# Designing a minibinder against a bacterial luciferase domain-containing protein

Target, a bacterial luciferase domain-containing protein (possibly a single domain of it): MKGDERTPESSGHFQTSKKEINGMWSMNNPKKLEDGVSTWPHISVHSHRFGGREFLFDKAEVGHVHTGGIVDIPFPRAVRDALLVEGLAEEHHWVPNSGWITFRMRGEKDLTHALWLLRLSYLRYALKTANAPQKLFAEESEQLHLSPQFKSLLEPFVPKTANHVVAEPLSV

Starting minibinder: MSDKDLERPLSDMTLEDLAKSYKKMQKDFKETKELLKADGKHAKEYINMMMLIVYYMENFSKEYKKKLKEQQ

A model of the two together, with the target as the first chain:
Amino acid sequence: MKGDERTPESSGHFQTSKKEINGMWSMNNPKKLEDGVSTWPHISVHSHRFGGREFLFDKAEVGHVHTGGIVDIPFPRAVRDALLVEGLAEEHHWVPNSGWITFRMRGEKDLTHALWLLRLSYLRYALKTANAPQKLFAEESEQLHLSPQFKSLLEPFVPKTANHVVAEPLSV
Amino acid sequence: MSDKDLERPLSDMTLEDLAKSYKKMQKDFKETKELLKADGKHAKEYINMMMLIVYYMENFSKEYKKKLKEQQ
Repeated sequence: MKGDERTPESSGHFQTSKKEINGMWSMNNPKKLEDGVSTWPHISVHSHRFGGREFLFDKAEVGHVHTGGIVDIPFPRAVRDALLVEGLAEEHHWVPNSGWITFRMRGEKDLTHALWLLRLSYLRYALKTANAPQKLFAEESEQLHLSPQFKSLLEPFVPKTANHVVAEPLSV
Repeated sequence: MSDKDLERPLSDMTLEDLAKSYKKMQKDFKETKELLKADGKHAKEYINMMMLIVYYMENFSKEYKKKLKEQQ
């Protein structure tokens, strides 16, 4: 006989996020996000206006985070629209219908999701330079738990042959 | 979002949408100002957010005025 009392508010459901933030800003998550993203191959971190941090894959922007925990990420329109329809991201907090999504980190659960979104953006750049892009795509799709819809949306970024594409040299 | 990334989305917004977003920015600015007063420990972060909100408010105000003239 087992009484599973799983109705209590367990971790990640809301409590700390709502109480600490009061629906406004997260002051601790931007650094945690930066620390995570900065470990990814080809990533460099740069200043973004008003104390923000910007993440580049080589020379292409993966996304940026503002000091209040607003994460802005550029995606191709089809991917952006799918993220919005599926409720996986928000329109830019102040600029609807932009080519960007926004995700507002409020609690620690939101950090994990922000990393997922940034990894998705990262992947479309990483596929272009990978030695085995089809293998990379298969592995990352599994790790990210991509639906068939998102696999189909991202497949155009997989080169048909192994890459020896000479990346555009830095113009210096 | 860069200045160039902002231009096309703003031009696509109606006067009503611009005003709606501006009101939200005004609310966010006021709330951030109250947090700054209550929590000086994070003053730099709150000031940065307020400056960011003002940046968007200025761009929205410019576009609003531009669209208003185009209707006349």

Binding was never measured; every structure and outcome here was computed by a predictive model.

1. The first candidate carried the swap Asp3→Gly in the binder's first helix and was expected to be a stronger binder than the starting design. Asp3 had formed a salt bridge with target Arg49, whereas glycine made no lasting contact, and binder Arg8 gained a hydrogen bond to the backbone of target Ser98. Glycine's flexibility may have let the start of the chain settle more favorably, outweighing the lost ion pair. This candidate became the template, the best design so far and the basis for further swaps and comparisons.

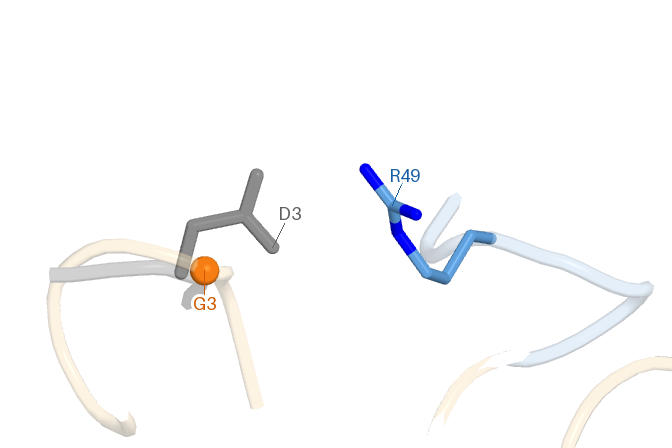
Asp3→Gly is shown with target Arg49, with the old side chain in gray, the new residue in orange and target residues in blue. In every panel, a dashed line is a polar contact in that particular model; the text goes by what most predictions agree on, which may be fewer bonds.

2. With Lys24→Tyr in helix 2, the candidate was expected to be a much weaker binder. Lys24 had only grazed target His93, while tyrosine lay against target His93 and Glu91 and hydrogen-bonded to the latter. The binder shifted, gaining salt bridges to target Glu91 and Arg104, but its Met1 left target His92 and Val95 and its Arg8 lost the bond to target Ser98. Accommodating the rigid ring probably cost more than the new contacts repaid. The template was kept.

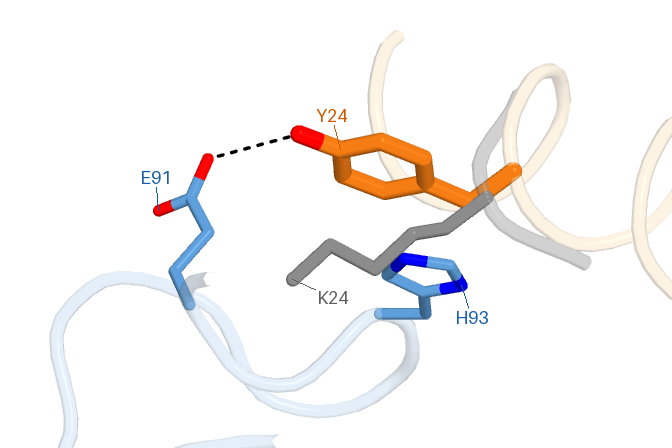
Lys24→Tyr is shown with target Glu91 and His93, with the old binder overlaid on the new pose.

3. Pairing Asp5→Glu in helix 1 with Asp17→Ser in helix 2 was expected to give a weaker binder. Glu5 rested on target Trp100 as aspartate had, but also came near the negative charge of target Glu61. Ser17 brushed target Pro96, where Asp17 had no consistent partner. Hydrogen bonds to target Ser98 and Thr67 disappeared elsewhere. Repulsion between the glutamates was a plausible cause, although neither swap was tested alone, and both were dropped.

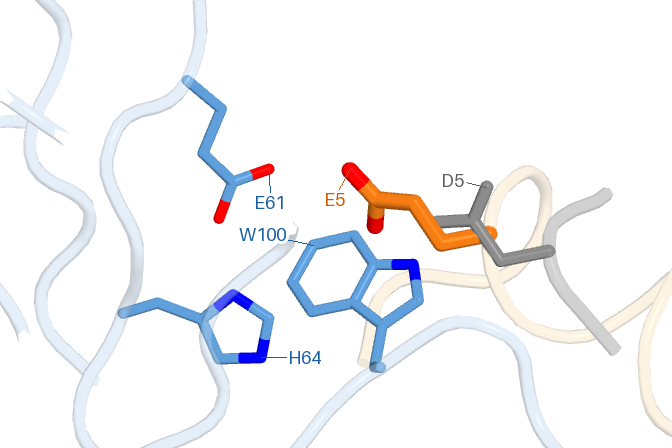
Asp5→Glu is shown with target Glu61, His64 and Trp100.

4. The candidate with Thr32→Leu in helix 2 and Asn48→Tyr in helix 3 was expected to be a weaker binder. Leucine has no hydroxyl, so threonine's hydrogen bond to target Trp25 gave way to nonpolar contact. Tyr48 kept asparagine's contacts with target Phe50 and Thr67 and also reached Gly51. Binder Met49 gained contact with target Ile70, but binder Tyr46 came away from target Trp25. The disturbance around that tryptophan may have outweighed the added surface, and the pair was set aside.

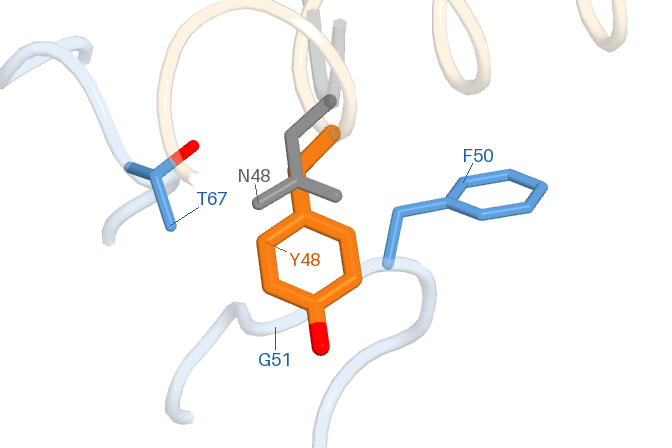
Asn48→Tyr is shown with target Phe50, Gly51 and Thr67.

5. Thr32→Ser in helix 2, together with Tyr56→Leu in helix 3, was expected to make a much weaker binder. Despite its hydroxyl, serine did not hold the hydrogen bond to target Trp25. Tyr56 had hydrogen-bonded to target His92 and lain across His92, Trp94 and Val95, of which the smaller leucine reached only Trp94. The binder also moved on the target. Loosening two separate attachments could explain this, though each swap's share remained unknown. Neither was retained.

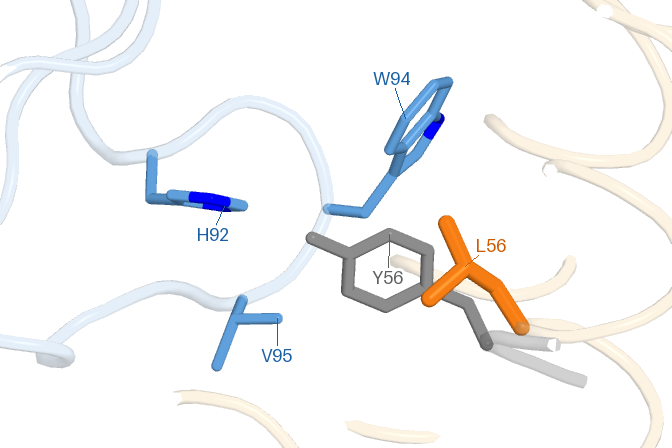
Tyr56→Leu is shown with target His92, Trp94 and Val95.

6. After Asp5→Ala in helix 1 and Met13→Phe in the following loop, a much weaker binder was expected. In the template, Asp5 had leaned on target Trp100 and Met13 on target Pro96. The candidate could not be placed reliably on the target, so no new contacts could explain the result. Alanine removed a charge and phenylalanine replaced a flexible chain with a stiff ring, and either might have mattered. The template stayed unchanged.

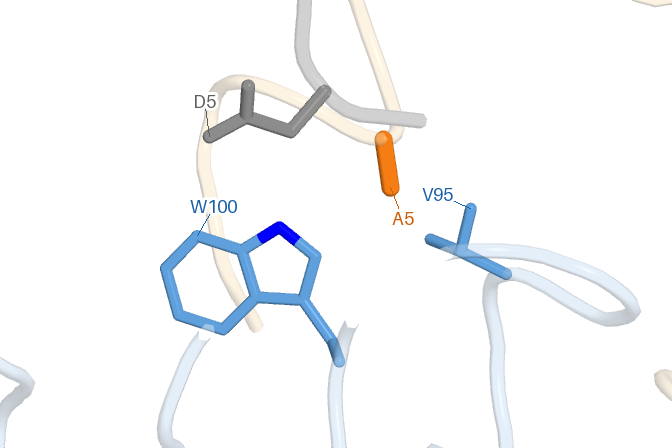
Asp5→Ala is shown with target Val95 and Trp100.

7. The single swap Leu52→Phe in helix 3 was expected to yield a much weaker binder. Leucine had sat among the rings of target Phe50, His66 and Trp94, and with phenylalanine the prediction found no dependable binding arrangement. Aromatic surroundings do not guarantee room for another ring, and this site probably suited leucine's smaller, branched shape. The template kept Leu52.

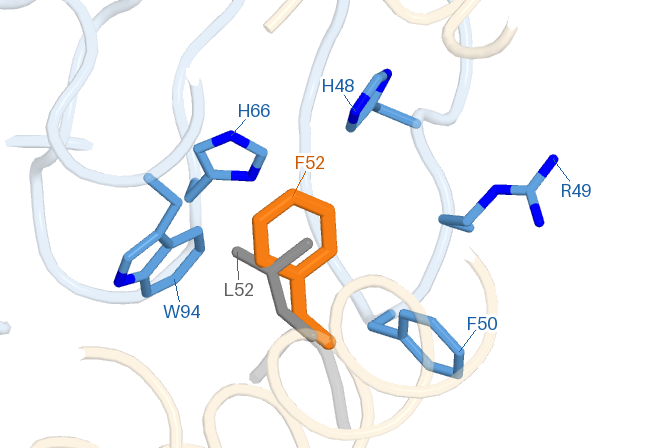
Leu52→Phe is shown with target His48, Arg49, Phe50, His66 and Trp94.

8. A candidate bearing only Asp5→Asn in helix 1 was expected to be a weaker binder. Asparagine did not maintain aspartate's contact with target Trp100. Binder Glu7 met that ring instead, while binder Met1 lost target His92, Val95 and Trp100. Since aspartate and asparagine are nearly the same size, the negative charge may have helped organize the start of the helix. Asp5 stayed in the template.

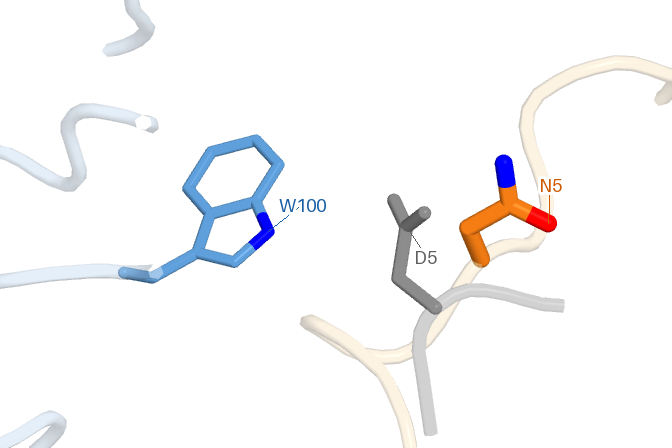
Asp5→Asn is shown with target Trp100.

9. Combining Tyr46→Gln and Leu52→Phe, both in helix 3, was expected to produce a much weaker binder. Tyr46 had covered target Trp25 and Met27, which glutamine only skimmed. Phe52 touched target Phe50, His66 and Trp94 just as leucine had, but the binder was displaced and its Met1 lost target His92, Val95 and Trp100. Given candidate 7, phenylalanine could have sufficed for the decline, leaving the cost of glutamine uncertain. Both swaps were discarded.

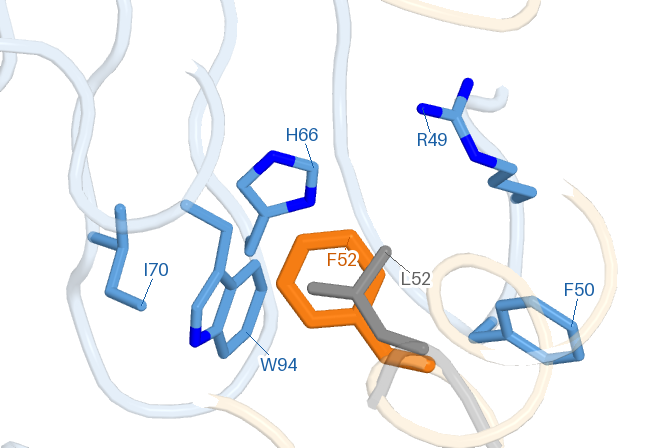
Leu52→Phe is shown with target Arg49, Phe50, His66, Ile70 and Trp94.

10. With Lys33→Tyr in helix 2 and Met49→Trp in helix 3, the candidate was expected to be a much stronger binder. Position 33 had no persistent target contact before or after. Met49 had touched target Trp25 and Gly68, whereas tryptophan spanned target Trp25, His66, Ile70, His93 and Trp94. Binder Thr32 and Leu35 also settled against target Trp25. The broad indole ring probably filled a largely aromatic hollow that methionine had only partly occupied, although an indirect contribution from Tyr33 could not be excluded. Both swaps entered the template.

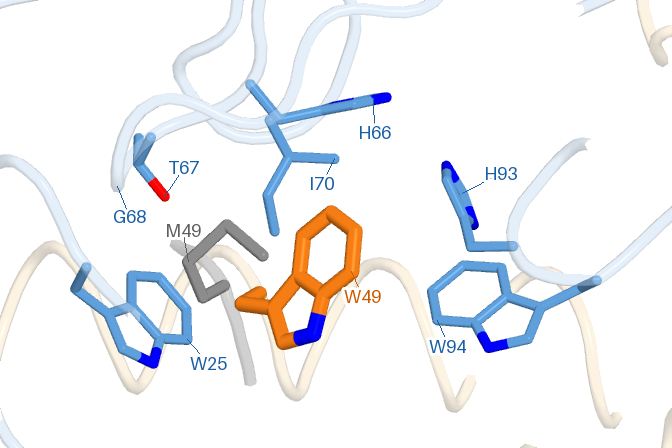
Met49→Trp is shown with target Trp25, His66, Thr67, Gly68, Ile70, His93 and Trp94.

11. Tyr56→Val in helix 3 was expected to make a weaker binder than this new template. Both side chains contacted target Trp94, so the contacts alone did not explain the difference. Valine offers less surface and is less suited to helices, and the loss of a broad ring would also fit the result with leucine in candidate 5. Tyrosine was retained.

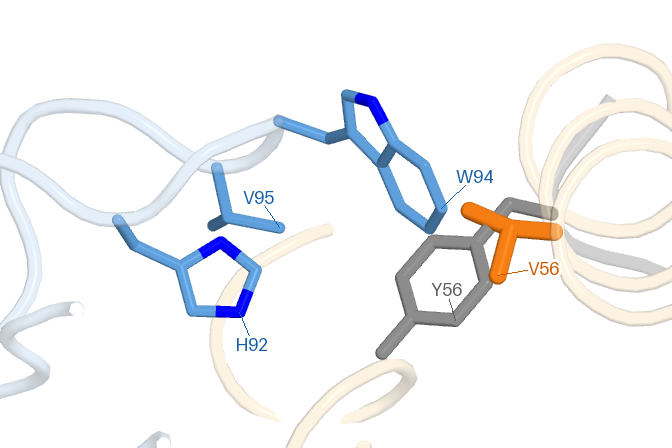
Tyr56→Val is shown with target His92, Trp94 and Val95.

12. From Glu7→Pro in helix 1 and Ser21→Ala in helix 2, a weaker binder was expected. Proline preserved the packing against target His92, Val95 and Trp100 and the backbone hydrogen bond to Trp100. It removed a negative charge near target Asp72, but also a hydrogen bond to target His92. Alanine gave up serine's hydrogen bond to the backbone of target Trp94 and scarcely reached that residue. The lost bonds may have outweighed a new salt bridge between binder Asp5 and target Arg49. Neither swap was carried forward.

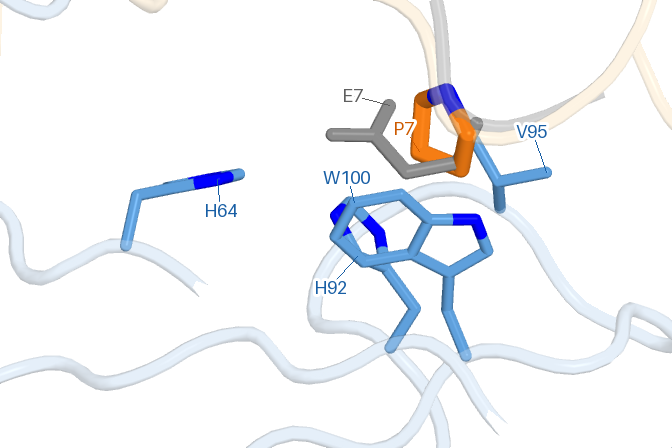
Glu7→Pro is shown with target His64, His92, Val95 and Trp100.

13. The candidate with Lys24→Arg in helix 2 was expected to be a weaker binder. In this template, lysine hydrogen-bonded to the backbone of target His93 despite lying near the positive charge of target Arg104. Arginine lost that bond and made only glancing contact with target His93 and Trp94. As with tyrosine earlier, a broad, flat end group seemed to fit less well than slender lysine, which stayed.

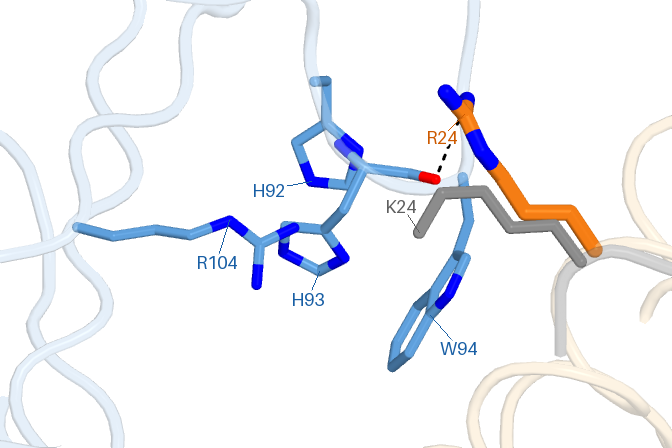
Lys24→Arg is shown with target His92, His93, Trp94 and Arg104.

14. Pro9→Leu in helix 1 was expected to give a stronger binder. Proline had no regular target contact in this template, while leucine rested against target Val95. The gain plausibly came from burying these two nonpolar side chains together, and leucine also supplies the backbone hydrogen-bond donor that proline lacks. This candidate became the template.

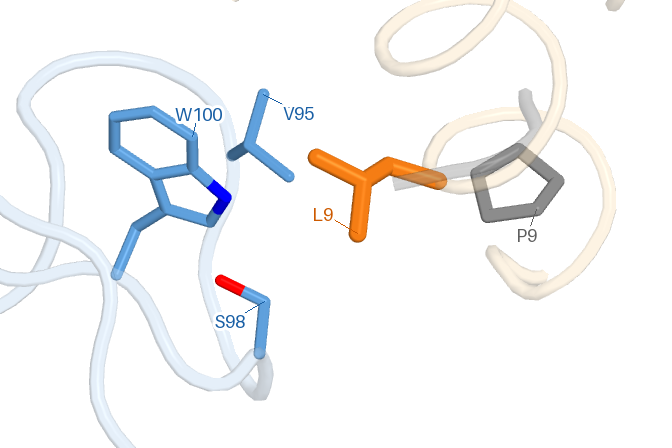
Pro9→Leu is shown with target Val95, Ser98 and Trp100.

15. After Trp49→Ile in helix 3, the candidate was expected to be a much weaker binder. Isoleucine touched target Trp25, Thr67 and Gly68 but lost tryptophan's reach to target His66, Ile70, His93 and Trp94. Because binder Tyr33 was still present, the result supported tryptophan as the main source of the gain in candidate 10. Hydrophobicity alone, whether from methionine or isoleucine, apparently could not replace the large ring. The template kept Trp49.

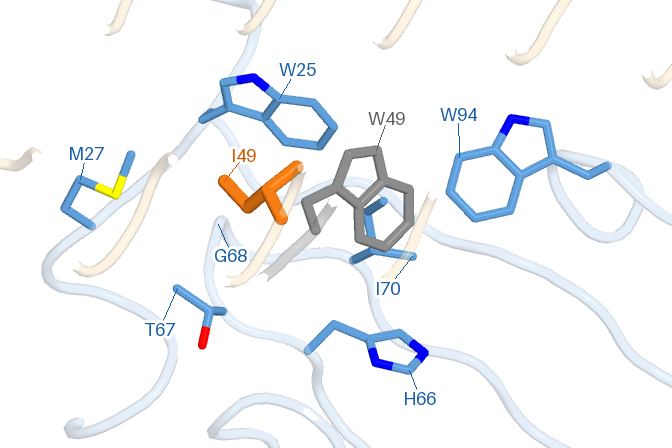
Trp49→Ile is shown with target Trp25, Met27, His66, Thr67, Gly68, Ile70 and Trp94.

The best design overall was candidate 14, which carried Asp3→Gly, Pro9→Leu, Lys33→Tyr and Met49→Trp. It was expected to be a much stronger binder than the starting design, and its interface was predicted with confidence.

Final minibinder: MSGKDLERLLSDMTLEDLAKSYKKMQKDFKETYELLKADGKHAKEYINWMMLIVYYMENFSKEYKKKLKEQQ

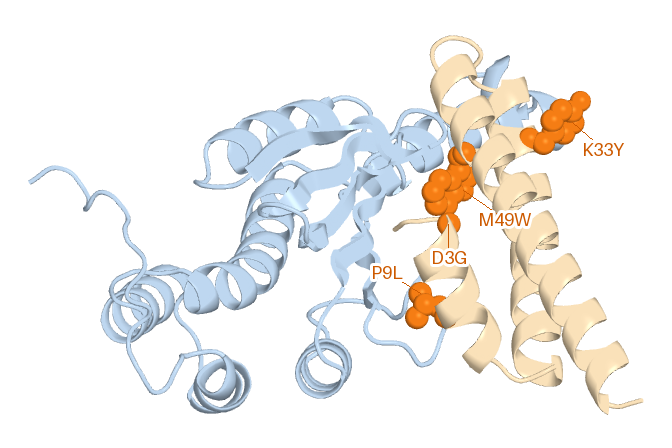
The whole final complex is shown with the target in pale blue, the binder in pale orange and the side chains that differ from the start as orange spheres.

For this target, the predictions favored an interface built on binder helix 3, set against target Trp25, Phe50 and Trp94. The clearest preferences were a large aromatic side chain at binder position 49 and a compact aliphatic one at 52, met by tryptophan and leucine. Tyrosine was preferred at 56, beside target His92 and Trp94. Binder Tyr46 and Thr32 flanked target Trp25, and binder Ser21 hydrogen-bonded to the backbone of target Trp94, though these three were changed only in paired swaps. Elsewhere on the binder, the predictions favored lysine at 24 to reach the backbone of target His93, nonpolar leucine at 9 against target Val95, aspartate at 5 and glycine at 3.

They disfavored smaller side chains at binder positions 49 and 56, phenylalanine at 52, bulkier groups at 24 and even a close substitute for aspartate at 5. New salt bridges did not reliably signal stronger predicted binding, and matching each side chain's shape to its site appeared to matter more.